The surface covered by this binder was a patch of helices and neighbouring loops, with hydrophobic side chains set among charged ones. It belonged to a paired amphipathic helix repeat-containing protein from Arabidopsis, possibly a single domain of it. All structures and binding effects here were model predictions, and experiments might show otherwise.

The target sequence: MEPTPDEIDVQMSLRHGGKTTSDALAYIWQVKDTFRDQRENYDMFRMLMFNFKAKRIDQSTLYARLKKLFKEHKNLIIGFNTFLPLGDKIILDGDVEASTSSTARDY

The starting binder, an antibody Fv: VH: EVQLVESGGGLVQPGGSLRLSCAASGYNIDDFWTNWVRQAPGKGLEWVGRISLWFDYIQYSGKFKGRFTISADTSKNTAYLQMNSLRAEDTAVYYCARLNSTYGRTFDVWGQGTLVTVSS VL: DIQMTQSPSSLSASVGDRVTITCRSSQSLLDEDGDNYLEWYQQKPGKAPKLLIYKASSLQSGVPSRFSGSGSGTDFTLTISSLQPEDFATYYCFQGKNWTGTFGQGTKVEIK

Structure prediction before any mutation:
Amino acid sequence: MEPTPDEIDVQMSLRHGGKTTSDALAYIWQVKDTFRDQRENYDMFRMLMFNFKAKRIDQSTLYARLKKLFKEHKNLIIGFNTFLPLGDKIILDGDVEASTSSTARDY
Amino acid sequence: EVQLVESGGGLVQPGGSLRLSCAASGYNIDDFWTNWVRQAPGKGLEWVGRISLWFDYIQYSGKFKGRFTISADTSKNTAYLQMNSLRAEDTAVYYCARLNSTYGRTFDVWGQGTLVTVSS
Amino acid sequence: DIQMTQSPSSLSASVGDRVTITCRSSQSLLDEDGDNYLEWYQQKPGKAPKLLIYKASSLQSGVPSRFSGSGSGTDFTLTISSLQPEDFATYYCFQGKNWTGTFGQGTKVEIK
């Protein structure tokens, strides 16, 4: 299955940290499929990735807007995090305590 | 154990050049932004700039753009600050620091600093 | 560029005193998620800075609870509720919004 030109551009943005072409394309298809009935949301995702690659938006802006775009689809944030460095993951509101947790917890 | 160690400071004449190193251990510099911060004797802290190899991004404070160049080498797990056309006001202790977004966007690890003295 | 102004530049206090340091930014440090990109650092002579507070009000692990931060947008405060001998140091606020960084000029806390 051959990627389209716009998929290639997003794929190139995700080809870092040891991820393969196959990894990036699979994620892009997942986003596209998730928004198959909401094309404007997939177009927004592409625009964010293009603007980040072009250095028109910074990392904190990208993360905030991806969190808003994927609000109803938190699996897409989890998947996007696999393409991010260890020290710079997108933190989901419900996961803040988990990502900052110590070894001791009260239950 | 996570550590940063700066080196390469010393005495240099005005107009000279110097390259500082920031060697990281206990983690991969590709996973975190590396920042340079300086402090002139008796003065406050001053952010110089930062680099991410992961994002292919280098940012400078406007004050230092053009004279200072930040780079890094993943194979040596080391970041660098190249300083050119040095002036007396560049005399400072130079720190490197790791930016971590896990606990907010904070400088969670600092080196001990290396002194640069620009004097005739 | 975001300018950061700390007040006061220095202060003298006794052990047990409540100490308040302020920091004002030229632009709002509140991001689209509602987080303030404002930190407080402590520095002792000859040592690298140490993080105390992040996101304006969150206490870093291992920092004593007598330290607290407050404020939002452009106006921020670091409070030490009961000053201890080890708290005599210089304190800096720092903004990291939009991947640029600026320190305040510092506040030196001296023994009275």

Numbering ran sequentially along each chain, not by an antibody convention. Each trial was built on the running best and compared with it. At first that was the starting design, which the model could not place reliably on the target.

We began with light-chain W99F in CDR-L3, where the tryptophan had no contacts we could trust. Predicted binding was essentially unchanged. The placement stayed uncertain with the smaller ring, and the mutation was dropped.

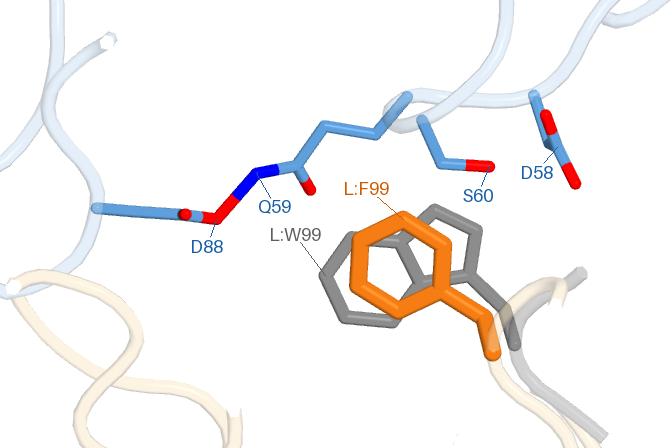
Light-chain W99F near target D58, Q59, S60 and D88, with the old side chain gray, the new one orange and target residues blue. Here and below, any dashes link polar atoms that lie close in one sampled model; some don't hold up in repeat predictions, and the text doesn't count them.

Trial 2 was heavy-chain F32Y, adding a hydroxyl to a CDR-H1 ring whose partners were likewise unknown. The prediction came out about level. The tyrosine rested against target G87, but that brought no evident advantage, and we stayed with the starting design.

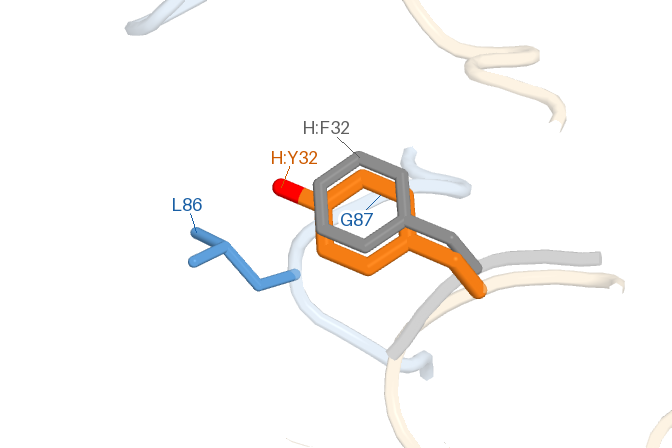
Heavy-chain F32Y beside target L86 and G87.

Next came heavy-chain S101N in CDR-H3, where the serine had no established partner. Predicted binding was stronger, and this became the running best. The asparagine made a backbone-to-backbone hydrogen bond with target G87, and it both lay against and hydrogen-bonded to target D88. An amide reaches farther than a serine hydroxyl, which probably helped it secure this loop.

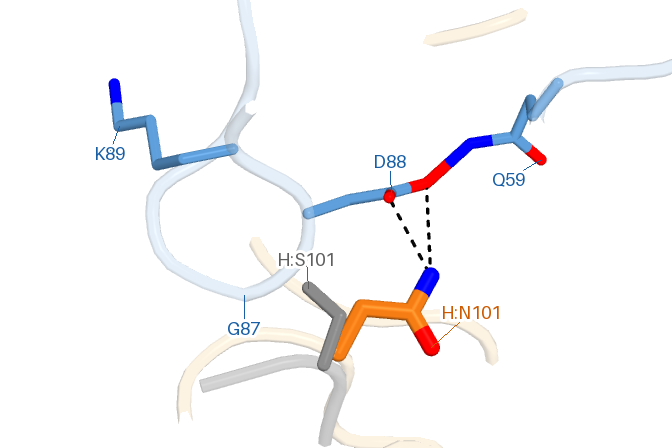
Heavy-chain S101N with target Q59, G87, D88 and K89.

Trial 4 combined heavy-chain R105N with light-chain E32K/N98D. Heavy-chain R105, in CDR-H3, had no lasting contact. Light-chain E32, in CDR-L1, formed a salt bridge with target R65, and light-chain N98, in CDR-L3, had a backbone hydrogen bond to target D58.

The variant came out behind in the prediction. None of the new residues held on to the target, and the binder shifted, gaining a salt bridge from heavy-chain D56 to target K55 but losing light-chain contacts with target S60 and A64. Putting lysine near arginine and aspartate near aspartate may have caused repulsion, though no single mutation could be blamed.

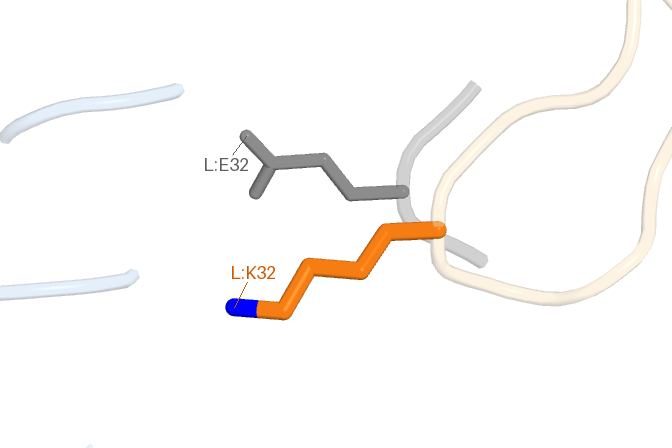
Light-chain E32K, with the old binder laid onto the new pose and no target residue close enough to draw.

Then we had heavy-chain Y57W in CDR-H2, where the tyrosine leaned on target K55. By the model, this design was far more likely to bind, and it took over as the running best. The tryptophan kept target K55 and also reached F52 and D58. Elsewhere, light-chain W99 gained contact with target K55 and R56, while heavy-chain W33 lost a hydrogen bond to target Q59. The broader ring probably covered more of the phenylalanine and the lysine's hydrocarbon stem.

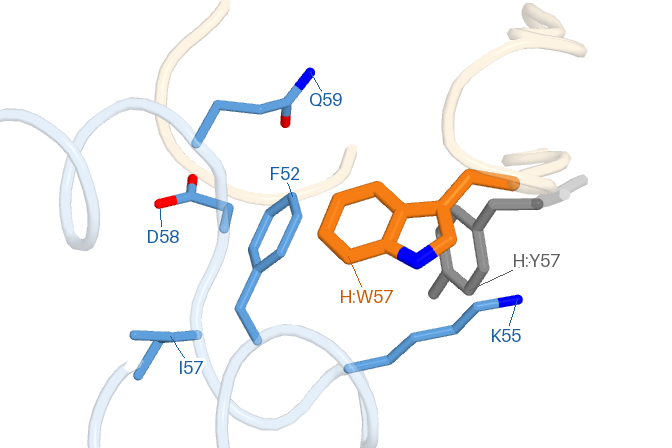
Heavy-chain Y57W among target F52, K55, I57, D58 and Q59.

Trial 6, heavy-chain W54R, changed another CDR-H2 residue. This tryptophan nestled among target H16, G17, F83, L84 and P85, with a backbone hydrogen bond to H16 and a hydrogen bond to the backbone of F83. Predicted binding was much weaker. The binder took up a different pose, with the arginine salt-bridged to target E40. A flexible, charged side chain apparently could not replace a flat ring in that largely nonpolar niche.

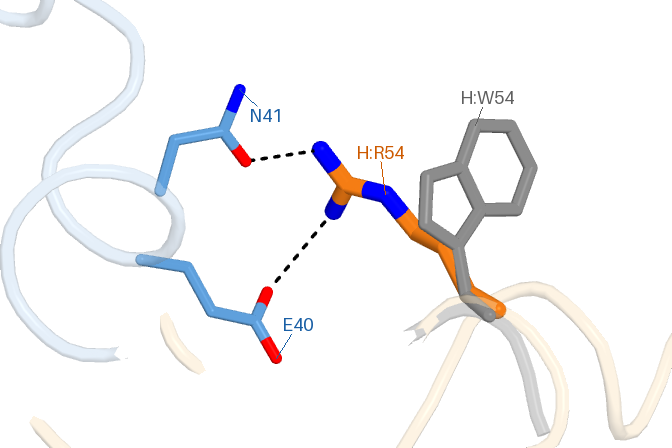
Heavy-chain W54R with target E40 and N41, the old binder laid onto the new pose.

Light-chain S58T followed, at a CDR-L2 position with no regular target partner. The prediction hardly moved. Threonine also stayed clear of the target, so its extra methyl presumably had nothing to act on, and serine remained.

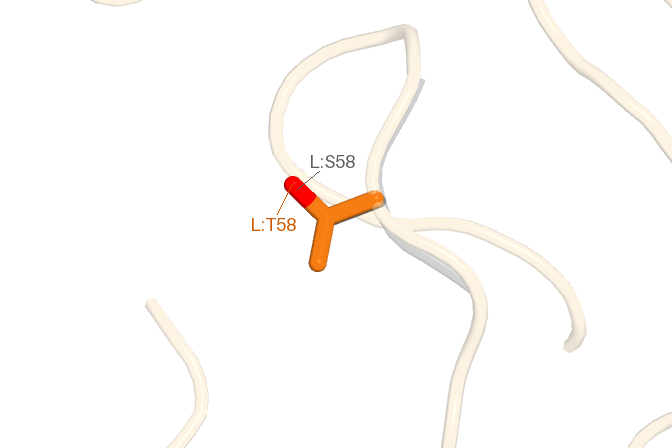
Light-chain S58T, with no target residue near enough to be drawn.

Trial 8 was heavy-chain F55Y in CDR-H2. The phenylalanine sat among target F52, Q59, L84, P85 and D88. The model judged the variant less likely to bind. Tyrosine kept target F52 and P85, touched H16 and hydrogen-bonded to D88, but gave up Q59 and L84. Heavy-chain W33 lost its own bond to target D88, and heavy-chain N101 lost one to the backbone of target K89. The hydroxyl may have disturbed a polar network that was already well satisfied.

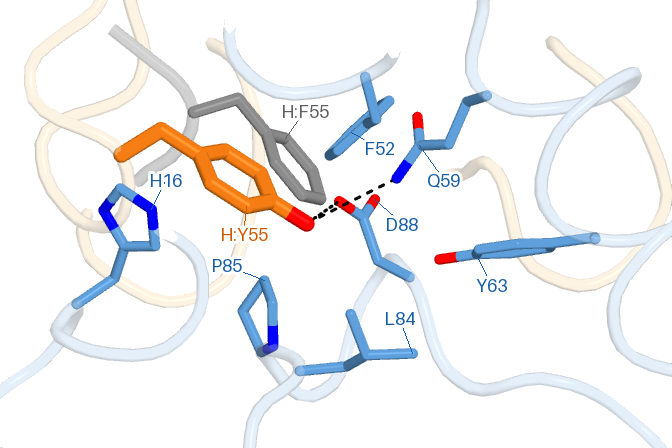
Heavy-chain F55Y surrounded by target H16, F52, Q59, Y63, L84, P85 and D88.

Heavy-chain F32Y returned in trial 9, now with the phenylalanine lying against target L86 and G87. Again, predicted binding was about the same. Tyrosine touched only G87, suggesting that the L86 contact was dispensable, and the running best stood.

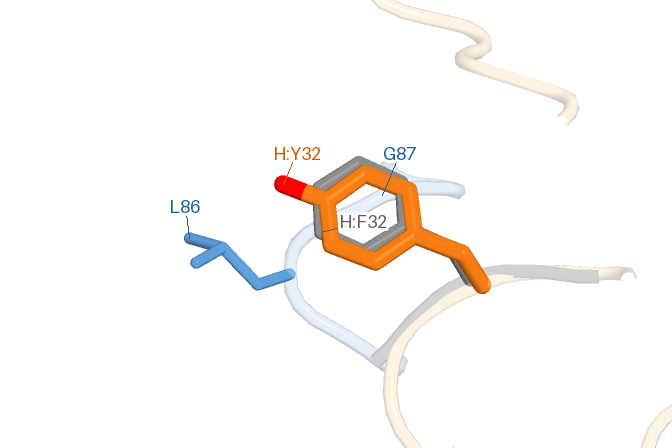
Heavy-chain F32Y next to target L86 and G87.

Trial 10, heavy-chain Y103F, removed the hydroxyl from a CDR-H3 tyrosine that only grazed target T100. The two designs were roughly tied in the prediction. Phenylalanine found no consistent partner, so the hydroxyl seemed to matter little, and the mutation was not kept.

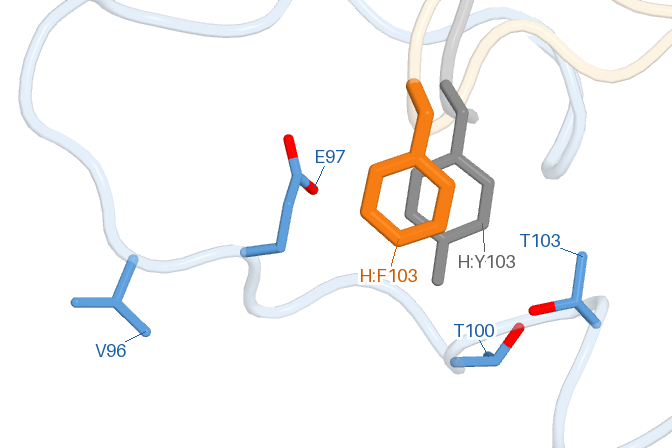
Heavy-chain Y103F with target V96, E97, T100 and T103.

With heavy-chain F32L, the ring against target L86 and G87 became a branched aliphatic side chain. This came out far behind in the prediction. Leucine still touched target G87, while heavy-chain W33 traded its packing against target Q59 for a hydrogen bond. The contacts did not explain so large a drop, since tyrosine had lost L86 harmlessly. Perhaps an aromatic ring supported the shape of CDR-H1.

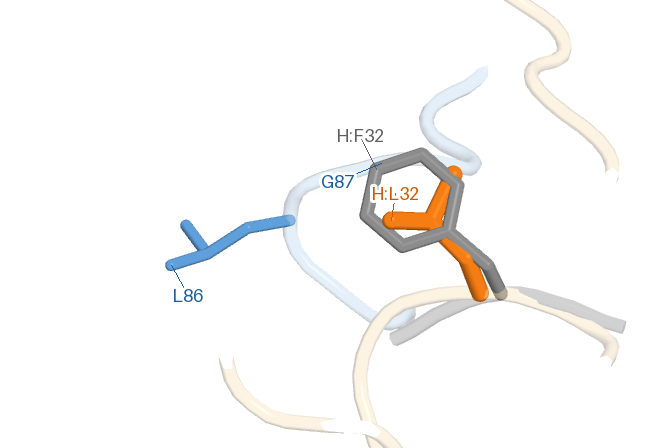
Heavy-chain F32L alongside target L86 and G87.

Trial 12 was heavy-chain W33H/D56W/R105S, with a mutation in each heavy-chain CDR. W33 lay against target Q59 and hydrogen-bonded to target D88, D56 had a backbone hydrogen bond to target K55, and R105 just brushed target Q59 and D88. Predicted binding became much weaker, and the model could no longer settle on a placement. Shrinking the tryptophan was one plausible cause, but the mutations were not tested separately.

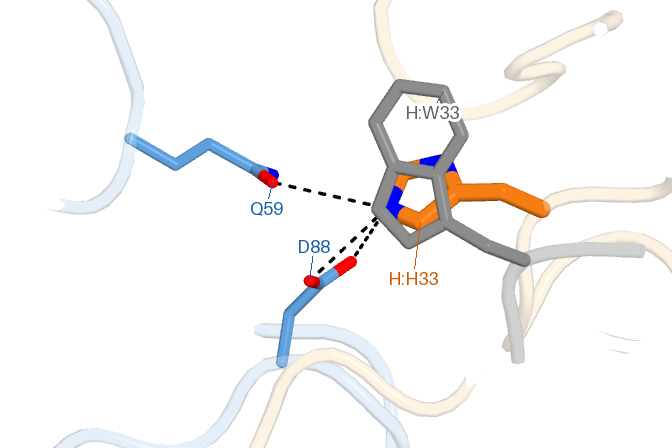
Heavy-chain W33H near target Q59 and D88.

Then came heavy-chain N101L. The asparagine was hydrogen-bonded to target D88 and to the backbones of target G87 and K89. The variant was much less likely to bind, by the model. Leucine preserved the backbone bond to G87 and still touched D88, but the other bonds vanished, the pose shifted, and heavy-chain W33 lost its bond to target D88. Leucine is close to asparagine in size, so the polar amide was probably what counted.

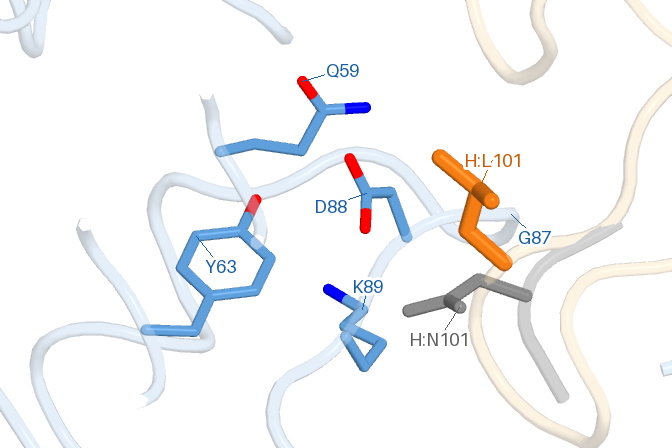
Heavy-chain N101L with target Q59, Y63, G87, D88 and K89.

Trial 14 joined heavy-chain W57Y/N101S to light-chain K97Y. The heavy-chain mutations restored the starting residues, replacing the tryptophan on target F52, K55 and D58 and the asparagine on target G87, D88 and K89. Light-chain K97, in CDR-L3, had no stable contact. In the prediction, this design fell far behind, and its position on the target was uncertain. Undoing both earlier gains was the likely reason, and the light-chain tyrosine's share could not be told.

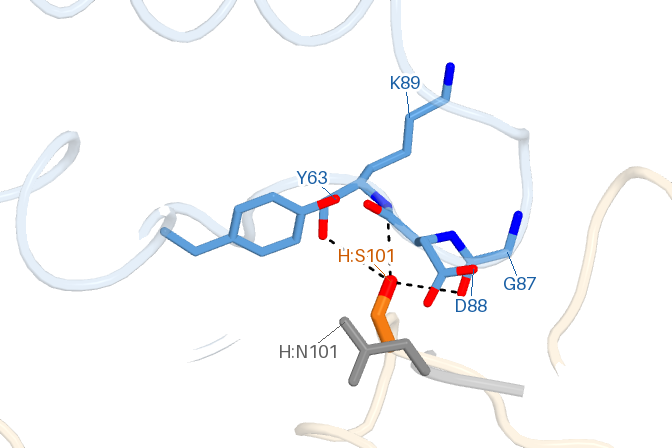
Heavy-chain N101S with target Y63, G87, D88 and K89.

Heavy-chain F32Q put a polar, flexible side chain in place of the ring beside target L86 and G87. Predicted binding was far weaker, with no dependable pose to inspect. Taken with leucine and tyrosine, this suggested that the position needed an aromatic ring, and that hydrophobicity alone was not enough.

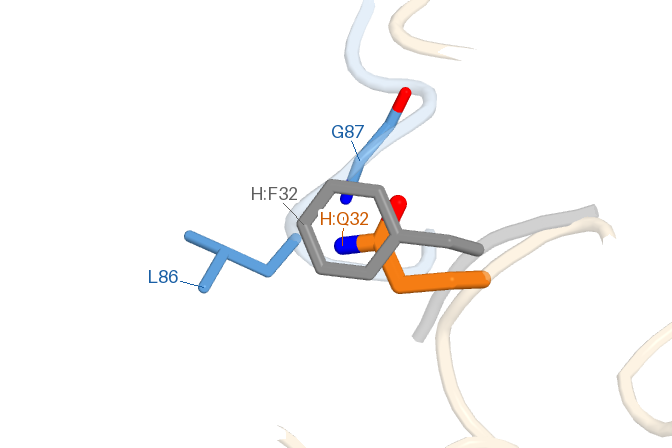
Heavy-chain F32Q near target L86 and G87, the variant laid onto the earlier design's pose.

Trial 16 was light-chain S58T/N98G/W99F. S58 was away from the target, N98 only skimmed target D58, and W99 spread across target K55, R56, I57 and D58. The combination came out ahead in the prediction and became the running best.

The threonine still had no partner, the glycine remained marginal, and the phenylalanine kept target R56, I57 and D58. Light-chain K97 now touched target S60, and heavy-chain W33 regained its hydrogen bond to target Q59, although heavy-chain W57 let go of target D58. A flexible glycine and a smaller ring may have let CDR-L3 settle better. Still, S58T and W99F had each made little difference in earlier backgrounds, and N98G was never tried alone, so the credit belonged to the set.

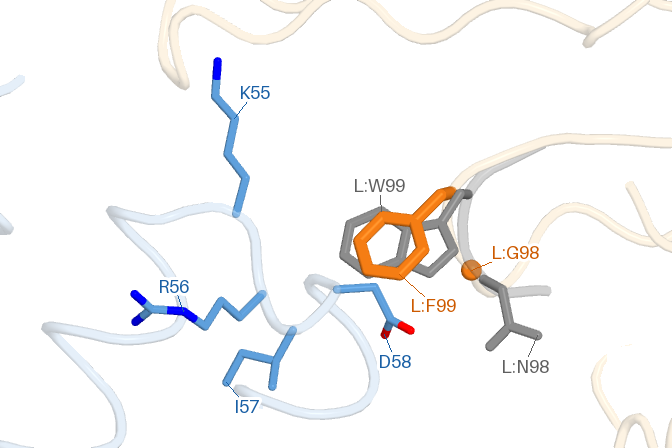
Light-chain N98G/W99F with target K55, R56, I57 and D58.

Trial 17, heavy-chain F55V, shrank the residue lodged among target F52, Q59, L84, P85 and D88. The model found binding much less likely. Valine reached only F52, and the binder shifted. Despite new contacts with target P85 and L86, heavy-chain W54 lost its hydrogen bond to target H16 and its contact with G17, and heavy-chain W33 lost its bond to target D88. Valine was probably too small to fill the space and brace its neighbours.

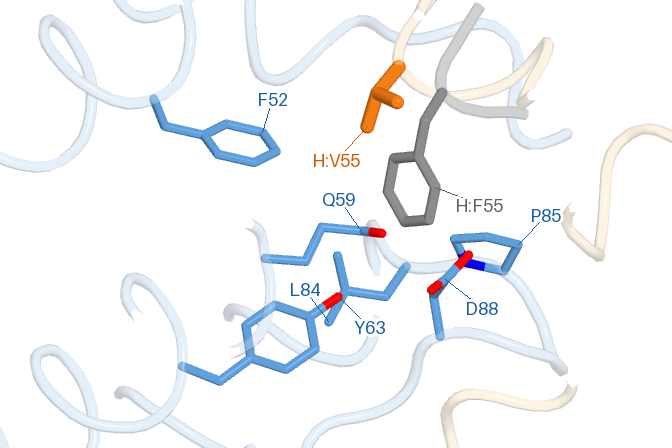
Heavy-chain F55V amid target F52, Q59, Y63, L84, P85 and D88.

In trial 18, light-chain K97H replaced a lysine that now formed a salt bridge with target D58 and touched target S60. Predicted binding held about steady. Histidine lost the salt bridge but stayed against S60 and added a backbone hydrogen bond to it. The exchange may have roughly balanced, and lysine was retained.

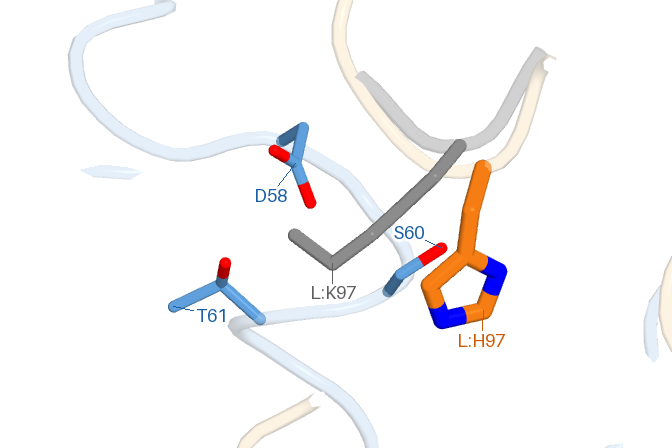
Light-chain K97H with target D58, S60 and T61.

The overall best was therefore the design from trial 16, carrying heavy-chain Y57W/S101N and light-chain S58T/N98G/W99F. Its predicted binding was far stronger than the starting design's, and the model placed it with confidence.

Its sequence: VH: EVQLVESGGGLVQPGGSLRLSCAASGYNIDDFWTNWVRQAPGKGLEWVGRISLWFDWIQYSGKFKGRFTISADTSKNTAYLQMNSLRAEDTAVYYCARLNNTYGRTFDVWGQGTLVTVSS VL: DIQMTQSPSSLSASVGDRVTITCRSSQSLLDEDGDNYLEWYQQKPGKAPKLLIYKASTLQSGVPSRFSGSGSGTDFTLTISSLQPEDFATYYCFQGKGFTGTFGQGTKVEIK

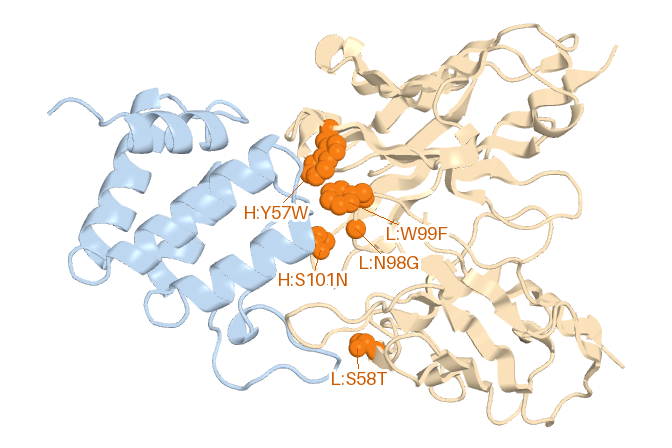
The whole final complex, with the target pale blue, the binder pale orange and side chains that differ from the start as orange spheres.

So what did this target want? The predictions favored an aromatic core in CDR-H2. Heavy-chain W54 filled the niche between target H16, G17 and F83 to P85, heavy-chain F55 sat between target F52, L84 and P85, and heavy-chain W57 covered target F52 and K55. Alongside that core, they favored asparagine at heavy-chain 101 to hydrogen-bond with target G87 and D88, and phenylalanine or tyrosine at heavy-chain 32. Heavy-chain W33 linked target Q59 and D88, though it was never changed alone.

On the light chain, the favored design paired E32 with target R65 and D33 with target K67, and laid F99, next to G98, along target R56 to D58. Evidence for these individual residues was thinner. Light-chain 97 accepted lysine or histidine, while light-chain 58 and heavy-chain 103 tolerated conservative changes.

The predictions argued against arginine at heavy-chain 54, a hydroxyl or a small side chain at heavy-chain 55, loss of the ring at heavy-chain 32, and a nonpolar replacement at heavy-chain 101. More tentatively, they discouraged placing like charges opposite target R65 and D58. Above all, they favored well-fitted rings on the hydrophobic patch, with the hydrogen bonds around target D88 left intact.